# Designing a minibinder for the C-deglycosylation enzyme beta subunit

The target is the C-deglycosylation enzyme beta subunit from Alphaproteobacteria.

Target sequence: MLGKQFIELDRDRDGVTDHVAIPVFNQFLHPNHPLGWIRKLDVAIDGKSVPPERMAFVVRDQWIAFEHLASITDIWWYMHEEARIVIKGPPIPAGEHQVTCTFAVSLHVHTPNIDRDDCWPSLEQTITATLIAGTL

Starting binder sequence: SPHYTKRQQAILKELDKVYDQGYALIDAYQSIIDEKGKPSDEDKQAFKNRHKELLEEKNALYEELNQ

Structure prediction before any mutation:
Amino acid sequence: MLGKQFIELDRDRDGVTDHVAIPVFNQFLHPNHPLGWIRKLDVAIDGKSVPPERMAFVVRDQWIAFEHLASITDIWWYMHEEARIVIKGPPIPAGEHQVTCTFAVSLHVHTPNIDRDDCWPSLEQTITATLIAGTL
Amino acid sequence: SPHYTKRQQAILKELDKVYDQGYALIDAYQSIIDEKGKPSDEDKQAFKNRHKELLEEKNALYEELNQ
């Protein structure tokens, strides 16, 4: 479900890495869903939680700040499709790192039909993987 | 399409069954909502427990596939 390597990004094009990305592949049991089904996405690197304000969820060309995920009804994440958890900050030190992601998925969207929100429990899944930072 | 071993092909077939059971679980739960209007706490817990079992099976199959 997680990729094997961090992706380094230079979004302001100053020659210095300013974001890192964790590749994530959609292996949910009800795979095709709007992003608004994702109610929680907690990320820890080497046991240290990443603050949500540093993170965005990126699928195709759609860049979604974590705080807006629950409101997304019209951007879908498809079975086996790669997305990226993009983290603002300096590059992660070269070598192996433990990454833990906890998804909580509710099988409905936070939309005008909100009175059905409590019919579908959030389904929590925790994934831990070793990711490699750097070019080696 | 190209080079799955016989073992990998068997794992992929088992994954298809787990995904089919996942869809069936969702459909059954939707039928409870449609019939009752709102599921009970017991209905929610049974759904969560079954989903967790399928999730664990799925994760084990992907782990073996990626060996």

All structures and binding changes here are computed predictions, unconfirmed by measurement.

## Mutant 1

K48, in the binder's second helix, rests against target P121. Does K to L at position 48 make binding tighter, looser or the same?

About the same, by prediction, so the starting design remains the running best. Leucine also touches P121, suggesting that this contact needs no charge.

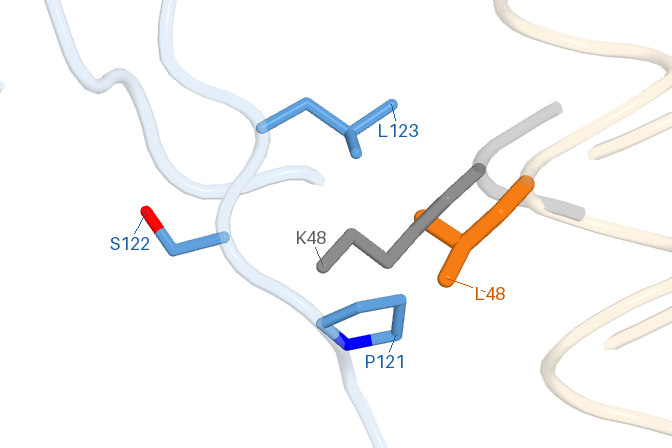
K to L at position 48 near target P121 and L123, with the old side chain gray, the new orange and target residues blue. The close-ups each come from a single predicted structure, whose polar contacts are dashed; the text follows the consensus of the predictions, so the two can differ.

## Mutant 2

The binder's F47, in the second helix, lies against target W120, P121 and L123. Does F to V at position 47 compromise binding?

No, predicted binding is intact, though the substitution is not kept. Valine reaches only P121, and binder K58 stops packing against target Q27. The full ring seems dispensable.

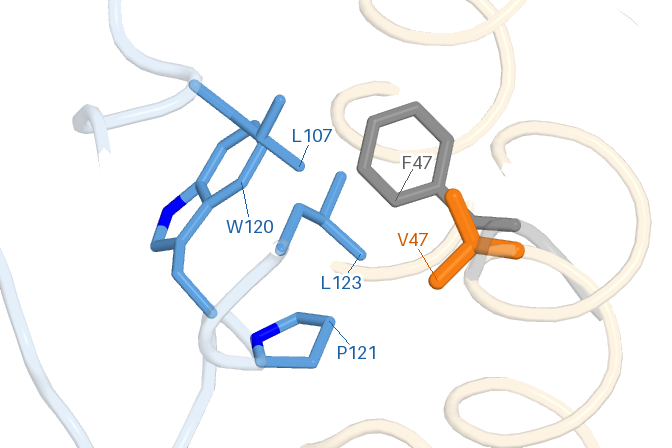
F to V at position 47, beside target W120, P121 and L123.

## Mutant 3

Binder K58, in the second helix, touches target Q27 and L29 and hydrogen-bonds to Q125 and the Q27 backbone. Does K to L at position 58 give a better binder than the running best?

No, they are predicted to be on par, and lysine stays. Leucine contacts only target L29, which also gains binder L54 and loses L55. Binder Y19 loses its hydrogen bond to target Q27 and its contact with F28. The contacts do not explain why these losses are tolerated.

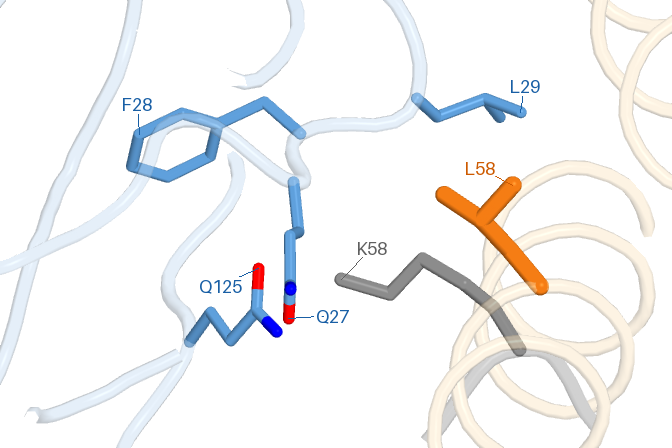
K to L at position 58, with target Q27, L29 and Q125.

## Mutant 4

I26, in the binder's first helix, meets target H30, L107 and W120. True or false: with I to Y at position 26, the mutant binds less well than the running best?

False; it is expected to bind about as well, and is not kept. Tyrosine trades target W120 for L29, while binder Y19 loses target F28. The site apparently accommodates a larger side chain.

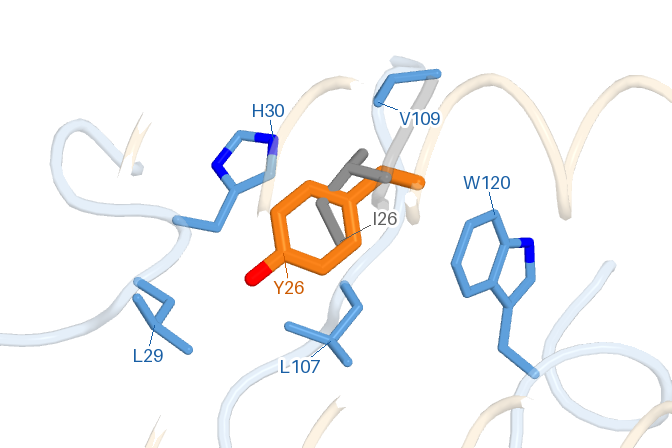
I to Y at position 26, among target L29, H30, L107 and W120.

## Mutant 5

In the binder's second helix, F47 touches target W120, P121 and L123, and L55 touches target L29 and Q125. What is the verdict on F to P at position 47 with L to F at position 55: tighter, looser or the same?

Looser, by prediction, so both are dropped. Proline only grazes target L107 and L123, while phenylalanine meets Q125 and I127. Binder H51 gains target Q125, and binder I26 loses target W120. Proline may distort the helix, but neither substitution is tested alone.

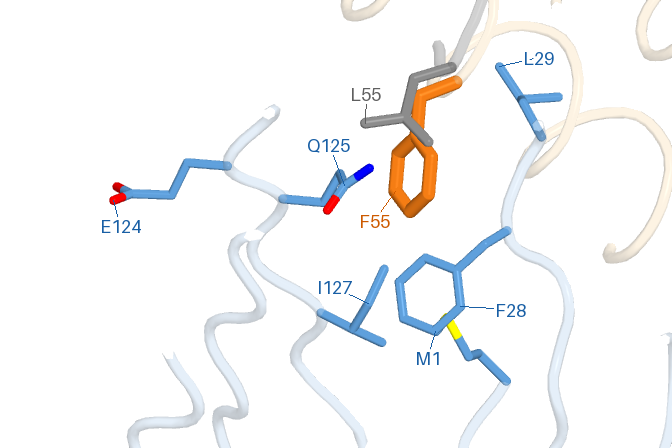
L to F at position 55, near target L29, Q125 and I127.

## Mutant 6

Binder L55 sits against target L29 and Q125. Does L to D at position 55 compromise binding?

It doesn't; it strengthens predicted binding, and this mutant becomes the running best. Aspartate hardly reaches either residue, so the contacts leave the gain unexplained.

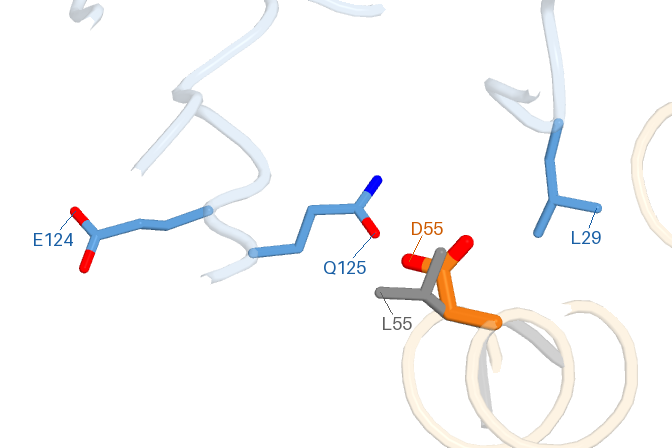
L to D at position 55, near target L29, E124 and Q125.

## Mutant 7

The binder's first-helix I33 contacts target C119 and W120, while its second-helix L54 just brushes target L29. Do I to V at position 33 and L to Y at position 54 make a better binder?

No, a far poorer one is predicted, and both are discarded. No reliable bound structure emerges, so contacts cannot show which substitution is responsible.

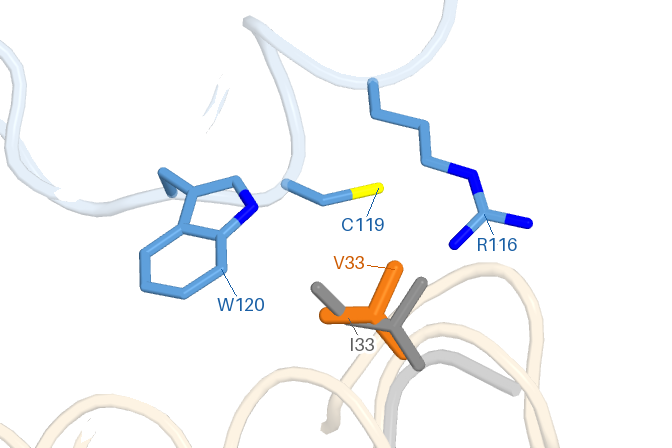
I to V at position 33, with target R116, C119 and W120.

## Mutant 8

In the binder's first helix, Y19 hydrogen-bonds to the target's Q27 backbone and touches F28, L29, P31 and M79. Binder Y29 bonds to the target's C119 backbone and touches W120 and P121. True or false: Y to I at position 19 with Y to R at position 29 weakens binding?

True, modelled binding is weaker, and both tyrosines stay. Isoleucine retains only P31 and M79, and arginine only W120. Target W120 also exchanges binder I26, Q30 and I33 for I32 and P39. Losing two rings and their hydrogen bonds probably hurts, though each one's share is unknown.

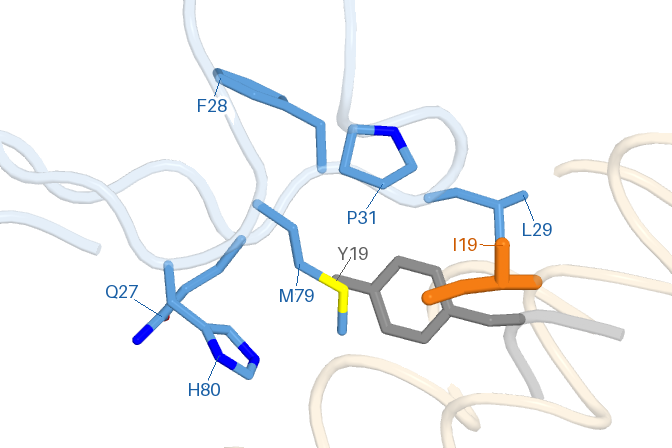
Y to I at position 19, among target Q27, F28, P31 and M79.

## Mutant 9

Binder Y19 spans target F28, L29, P31 and M79 while bonding to the Q27 backbone. Is binding tighter, looser or the same with Y to W at position 19?

Far looser, as computed, so tyrosine remains. Tryptophan loses the hydrogen bond and F28, which now touches binder K58. With isoleucine also part of a poorer mutant, the site seems to prefer tyrosine's shape and hydroxyl.

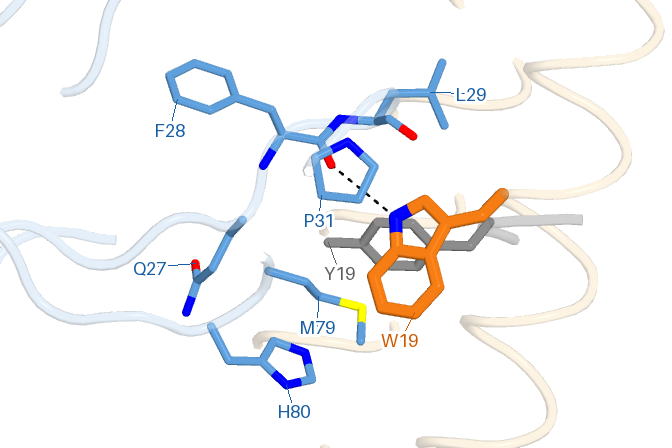
Y to W at position 19, among target Q27, F28, L29, P31 and M79.

## Mutant 10

Binder I26 contacts target H30, L107 and W120. Y62, late in the binder's second helix, leans on target Q27 and hydrogen-bonds to H80. Do I to V at position 26 and Y to L at position 62 compromise binding?

Yes, predicted binding suffers, and neither is kept. Valine loses L107, leucine cannot bond to H80, and binder Y19 loses target Q27 and F28. Either smaller side chain could contribute.

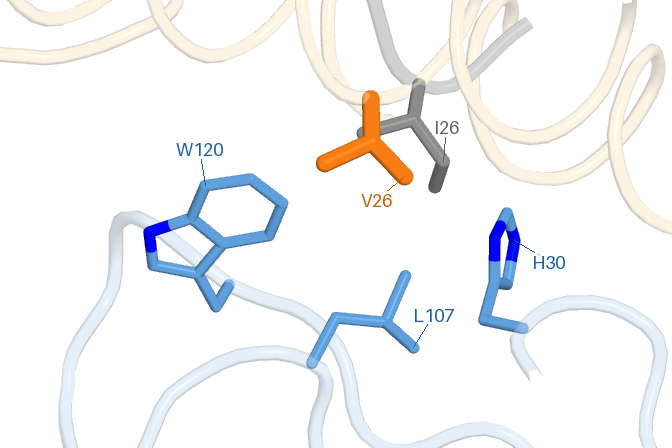
I to V at position 26, beside target H30, L107 and W120.

## Mutant 11

Binder I26 touches target H30, L107 and W120, whereas K52 in the binder's second helix has no lasting target contact. Do I to M at position 26 and K to Q at position 52 improve on the running best?

No, predicted binding is on par, and the running best stands. Methionine keeps H30 and L107 but loses W120, and glutamine stays out of the interface. Position 26 again looks tolerant.

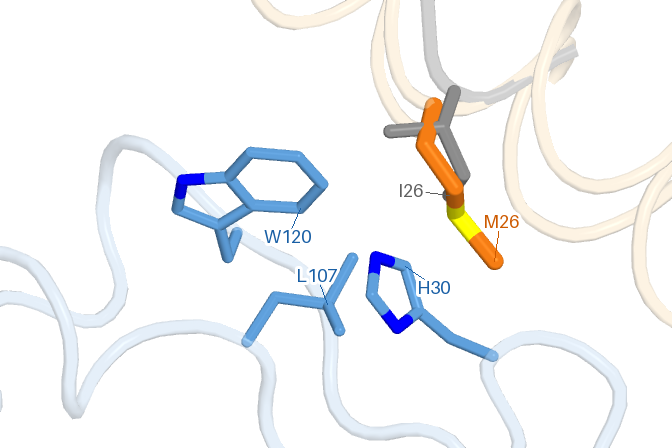
I to M at position 26, beside target H30, L107 and W120.

## Mutant 12

Binder Y62 touches target Q27 and bonds to H80. True or false: with Y to S at position 62, the mutant no longer binds as well as the running best?

True; it is predicted to bind far less well and is dropped. Serine makes no persistent contact, probably being too short, and binder Y19 loses its bond to target Q27 and its contact with F28.

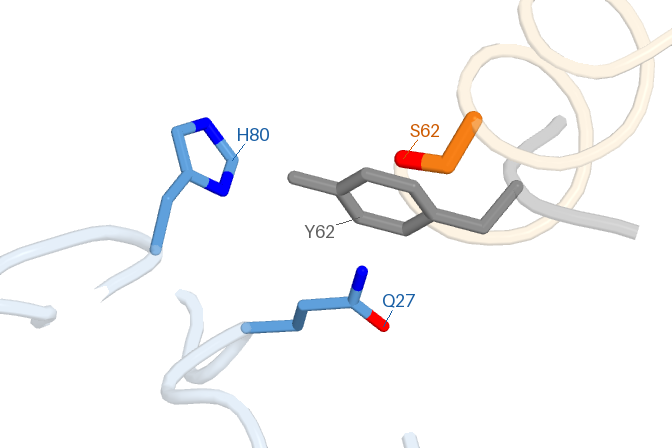
Y to S at position 62, facing target Q27 and H80.

## Mutant 13

Y to L at position 62, now alone, replaces the same binder ring that reaches target Q27 and H80. Is binding tighter, looser or the same?

Far looser in the prediction, so tyrosine stays. Leucine keeps Q27 without the H80 bond, and binder Y19 again loses target Q27 and F28. This substitution could account for mutant 10's decline, although the contacts do not explain why that pair fares less badly.

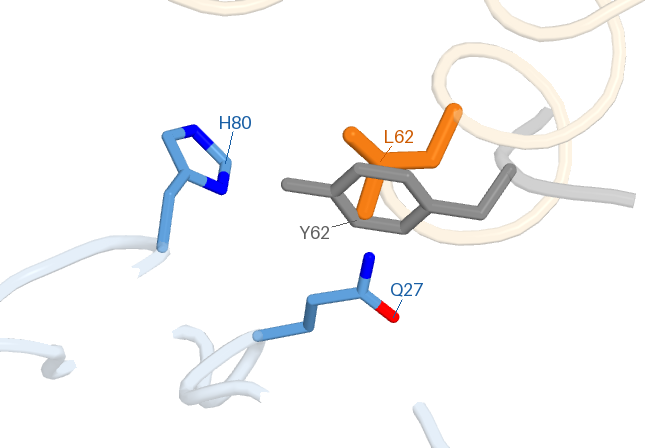
Y to L at position 62, facing target Q27 and H80.

## Mutant 14

P39, in the binder's loop, touches target C119. Binder K58 touches target Q27 and L29 and bonds to the Q27 backbone. Do P to K at position 39 and K to F at position 58 compromise binding?

Yes, predicted binding falls sharply, and neither is retained. The modelled complex is too uncertain to read contacts from. An altered loop or a crowding ring might be the cause.

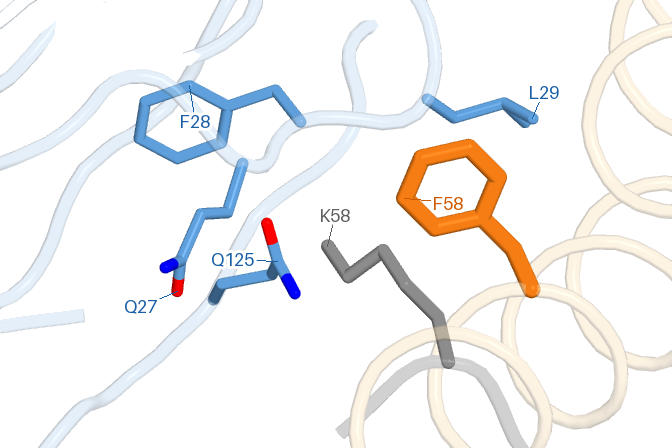
K to F at position 58, with target Q27, F28, L29 and Q125.

## Mutant 15

In the running best, binder F47 meets target L107, W120, P121 and L123, and binder L54 skims target L29. Do F to H at position 47 and L to A at position 54 yield a better binder?

No, a poorer one by prediction, which is set aside. Histidine keeps only L107 and P121, and alanine still skims L29. Binder H51 leaves target L123 and bonds to H30, while binder Y19 loses target F28. Since valine is tolerated at 47, histidine's polarity may suit this nonpolar patch poorly, though alanine could contribute.

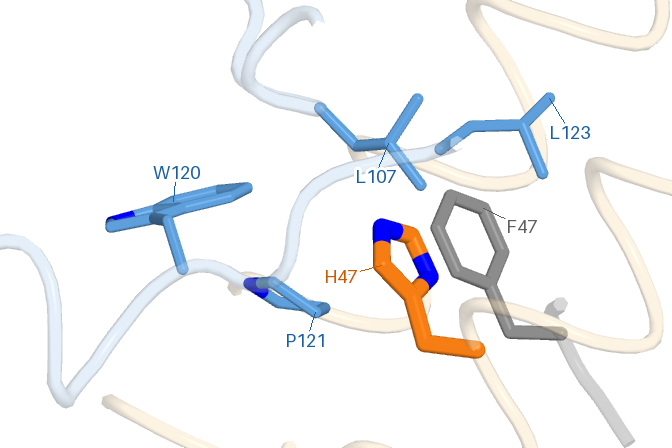
F to H at position 47, among target L107, W120, P121 and L123.

## Mutant 16

Binder L54 grazes target L29, and binder Y62 engages target Q27 and H80. True or false: L to A at position 54 with Y to R at position 62 weakens binding?

True, computed binding is far weaker, and both are dropped. Alanine still grazes L29, and arginine keeps only Q27. Binder H51 bonds to target H30, but binder Y19 loses target Q27 and F28. The single substitutions at 62 make tyrosine's removal the likelier cause.

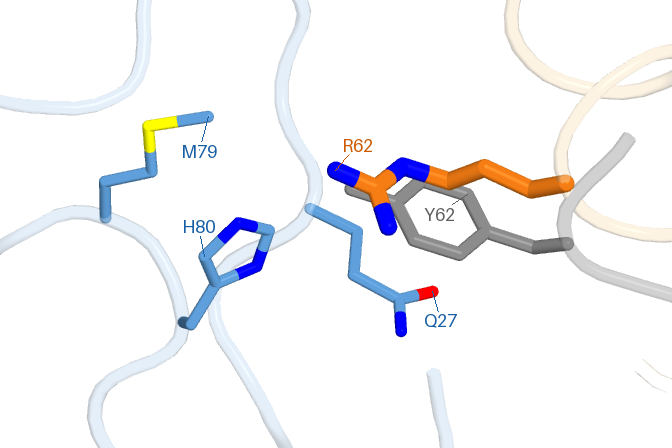
Y to R at position 62, near target Q27, M79 and H80.

## Mutant 17

Binder Y62 lies against target Q27 and hydrogen-bonds to H80. What is the verdict on Y to Q at position 62: tighter, looser or the same?

Far looser, as modelled, and the running best stands. Glutamine touches Q27 but misses H80. Binder Y19 keeps its hydrogen bond yet loses target F28 and P31. Every replacement at 62 loses the H80 bond and disturbs Y19, suggesting that the two binder tyrosines work together.

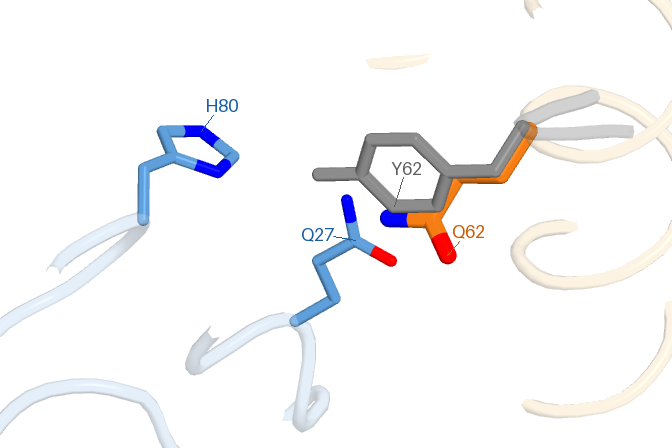
Y to Q at position 62, facing target Q27 and H80.

## Mutant 18

Binder I26 nestles among target H30, L107 and W120. Does I to K at position 26 compromise binding?

It doesn't; predicted binding strengthens, and K26 joins D55 in the running best. Lysine keeps all three contacts, binder K48 gains target L123, and binder Q30 loses target W120. Tyrosine, valine and methionine each lose one of the three. Lysine's flexible carbon chain may preserve that packing while its charged tip reaches water, though the source of the gain is uncertain.

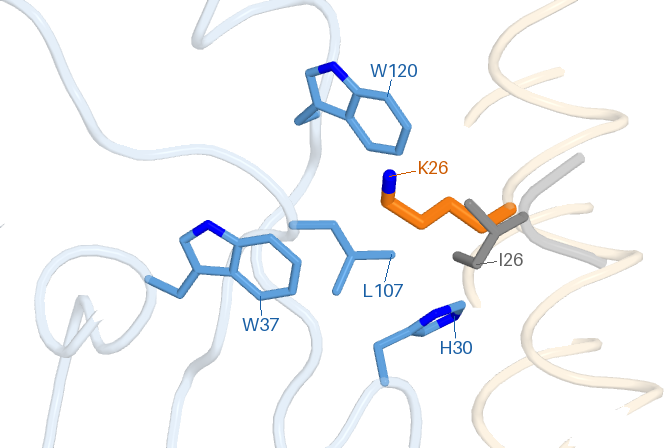
I to K at position 26, among target H30, W37, L107 and W120.

## Mutant 19

In the binder's second helix, N49 makes no stable target contact, and H51 touches target L29 and L123. Do N to D at position 49 and H to N at position 51 give a better binder than the running best?

Yes, it is predicted to be better, and both are kept. D49 stays off the interface, while N51 leaves L29, keeps L123 and hydrogen-bonds to target H30. Target F28 gains a backbone bond from binder Y19 and contact with K58, and binder Q30 regains target W120. Binder K26 and K48 lose target H30 and L123, respectively. The new hydrogen bonds plausibly help, but neither substitution is isolated.

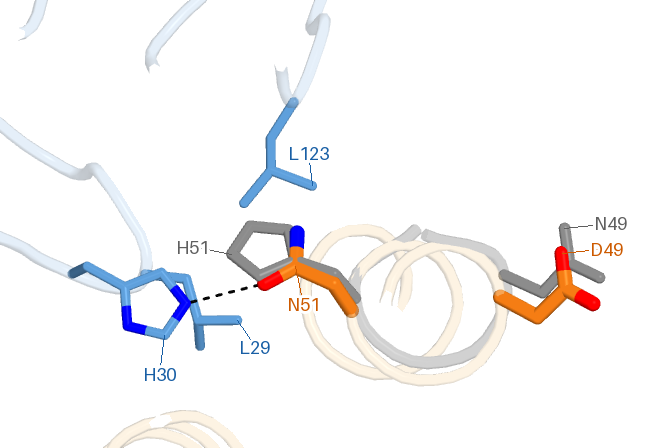
H to N at position 51 and N to D at position 49, with target L29, H30 and L123.

## The final design and what the target wants

Mutant 19 is the overall best, carrying K26, D49, N51 and D55. It is predicted to bind far better than the start, with a confidently modelled interface.

Final sequence: SPHYTKRQQAILKELDKVYDQGYALKDAYQSIIDEKGKPSDEDKQAFKDRNKELDEEKNALYEELNQ

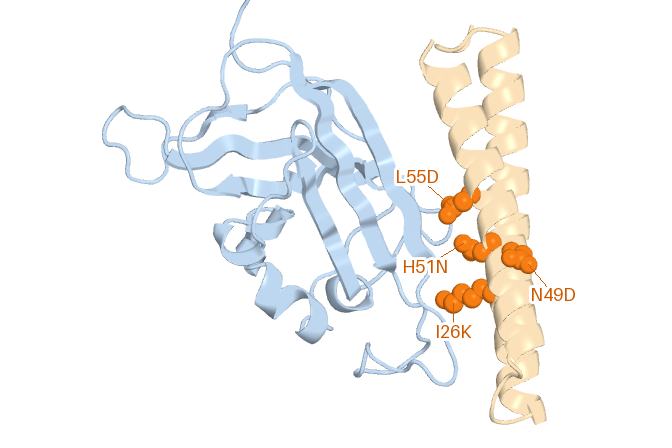
The final complex, with the target pale blue, the binder pale orange and side chains that differ from the start as orange spheres.

The predictions favor tyrosines at binder positions 19 and 62, the first bonding to the target's Q27 and F28 backbone, the second to its H80. Binder Y29, Q30, I33, P39 and F47 cover the target's loop from C119 to P121, with K44 bonding to the backbone just before it. Position 47 appears to suit a nonpolar residue such as phenylalanine or valine. Polar side chains are favored elsewhere: lysine at 26, aspartate at 55, and asparagine at 51 paired with aspartate at 49.

Above all, the predictions argue against replacing binder Y19 or Y62. Leucine at 48 or 58 offers no predicted gain. Proline or histidine at 47, arginine at 29, valine at 33 with tyrosine at 54, and lysine at 39 with phenylalanine at 58 also deserve caution, although that evidence comes only from paired substitutions.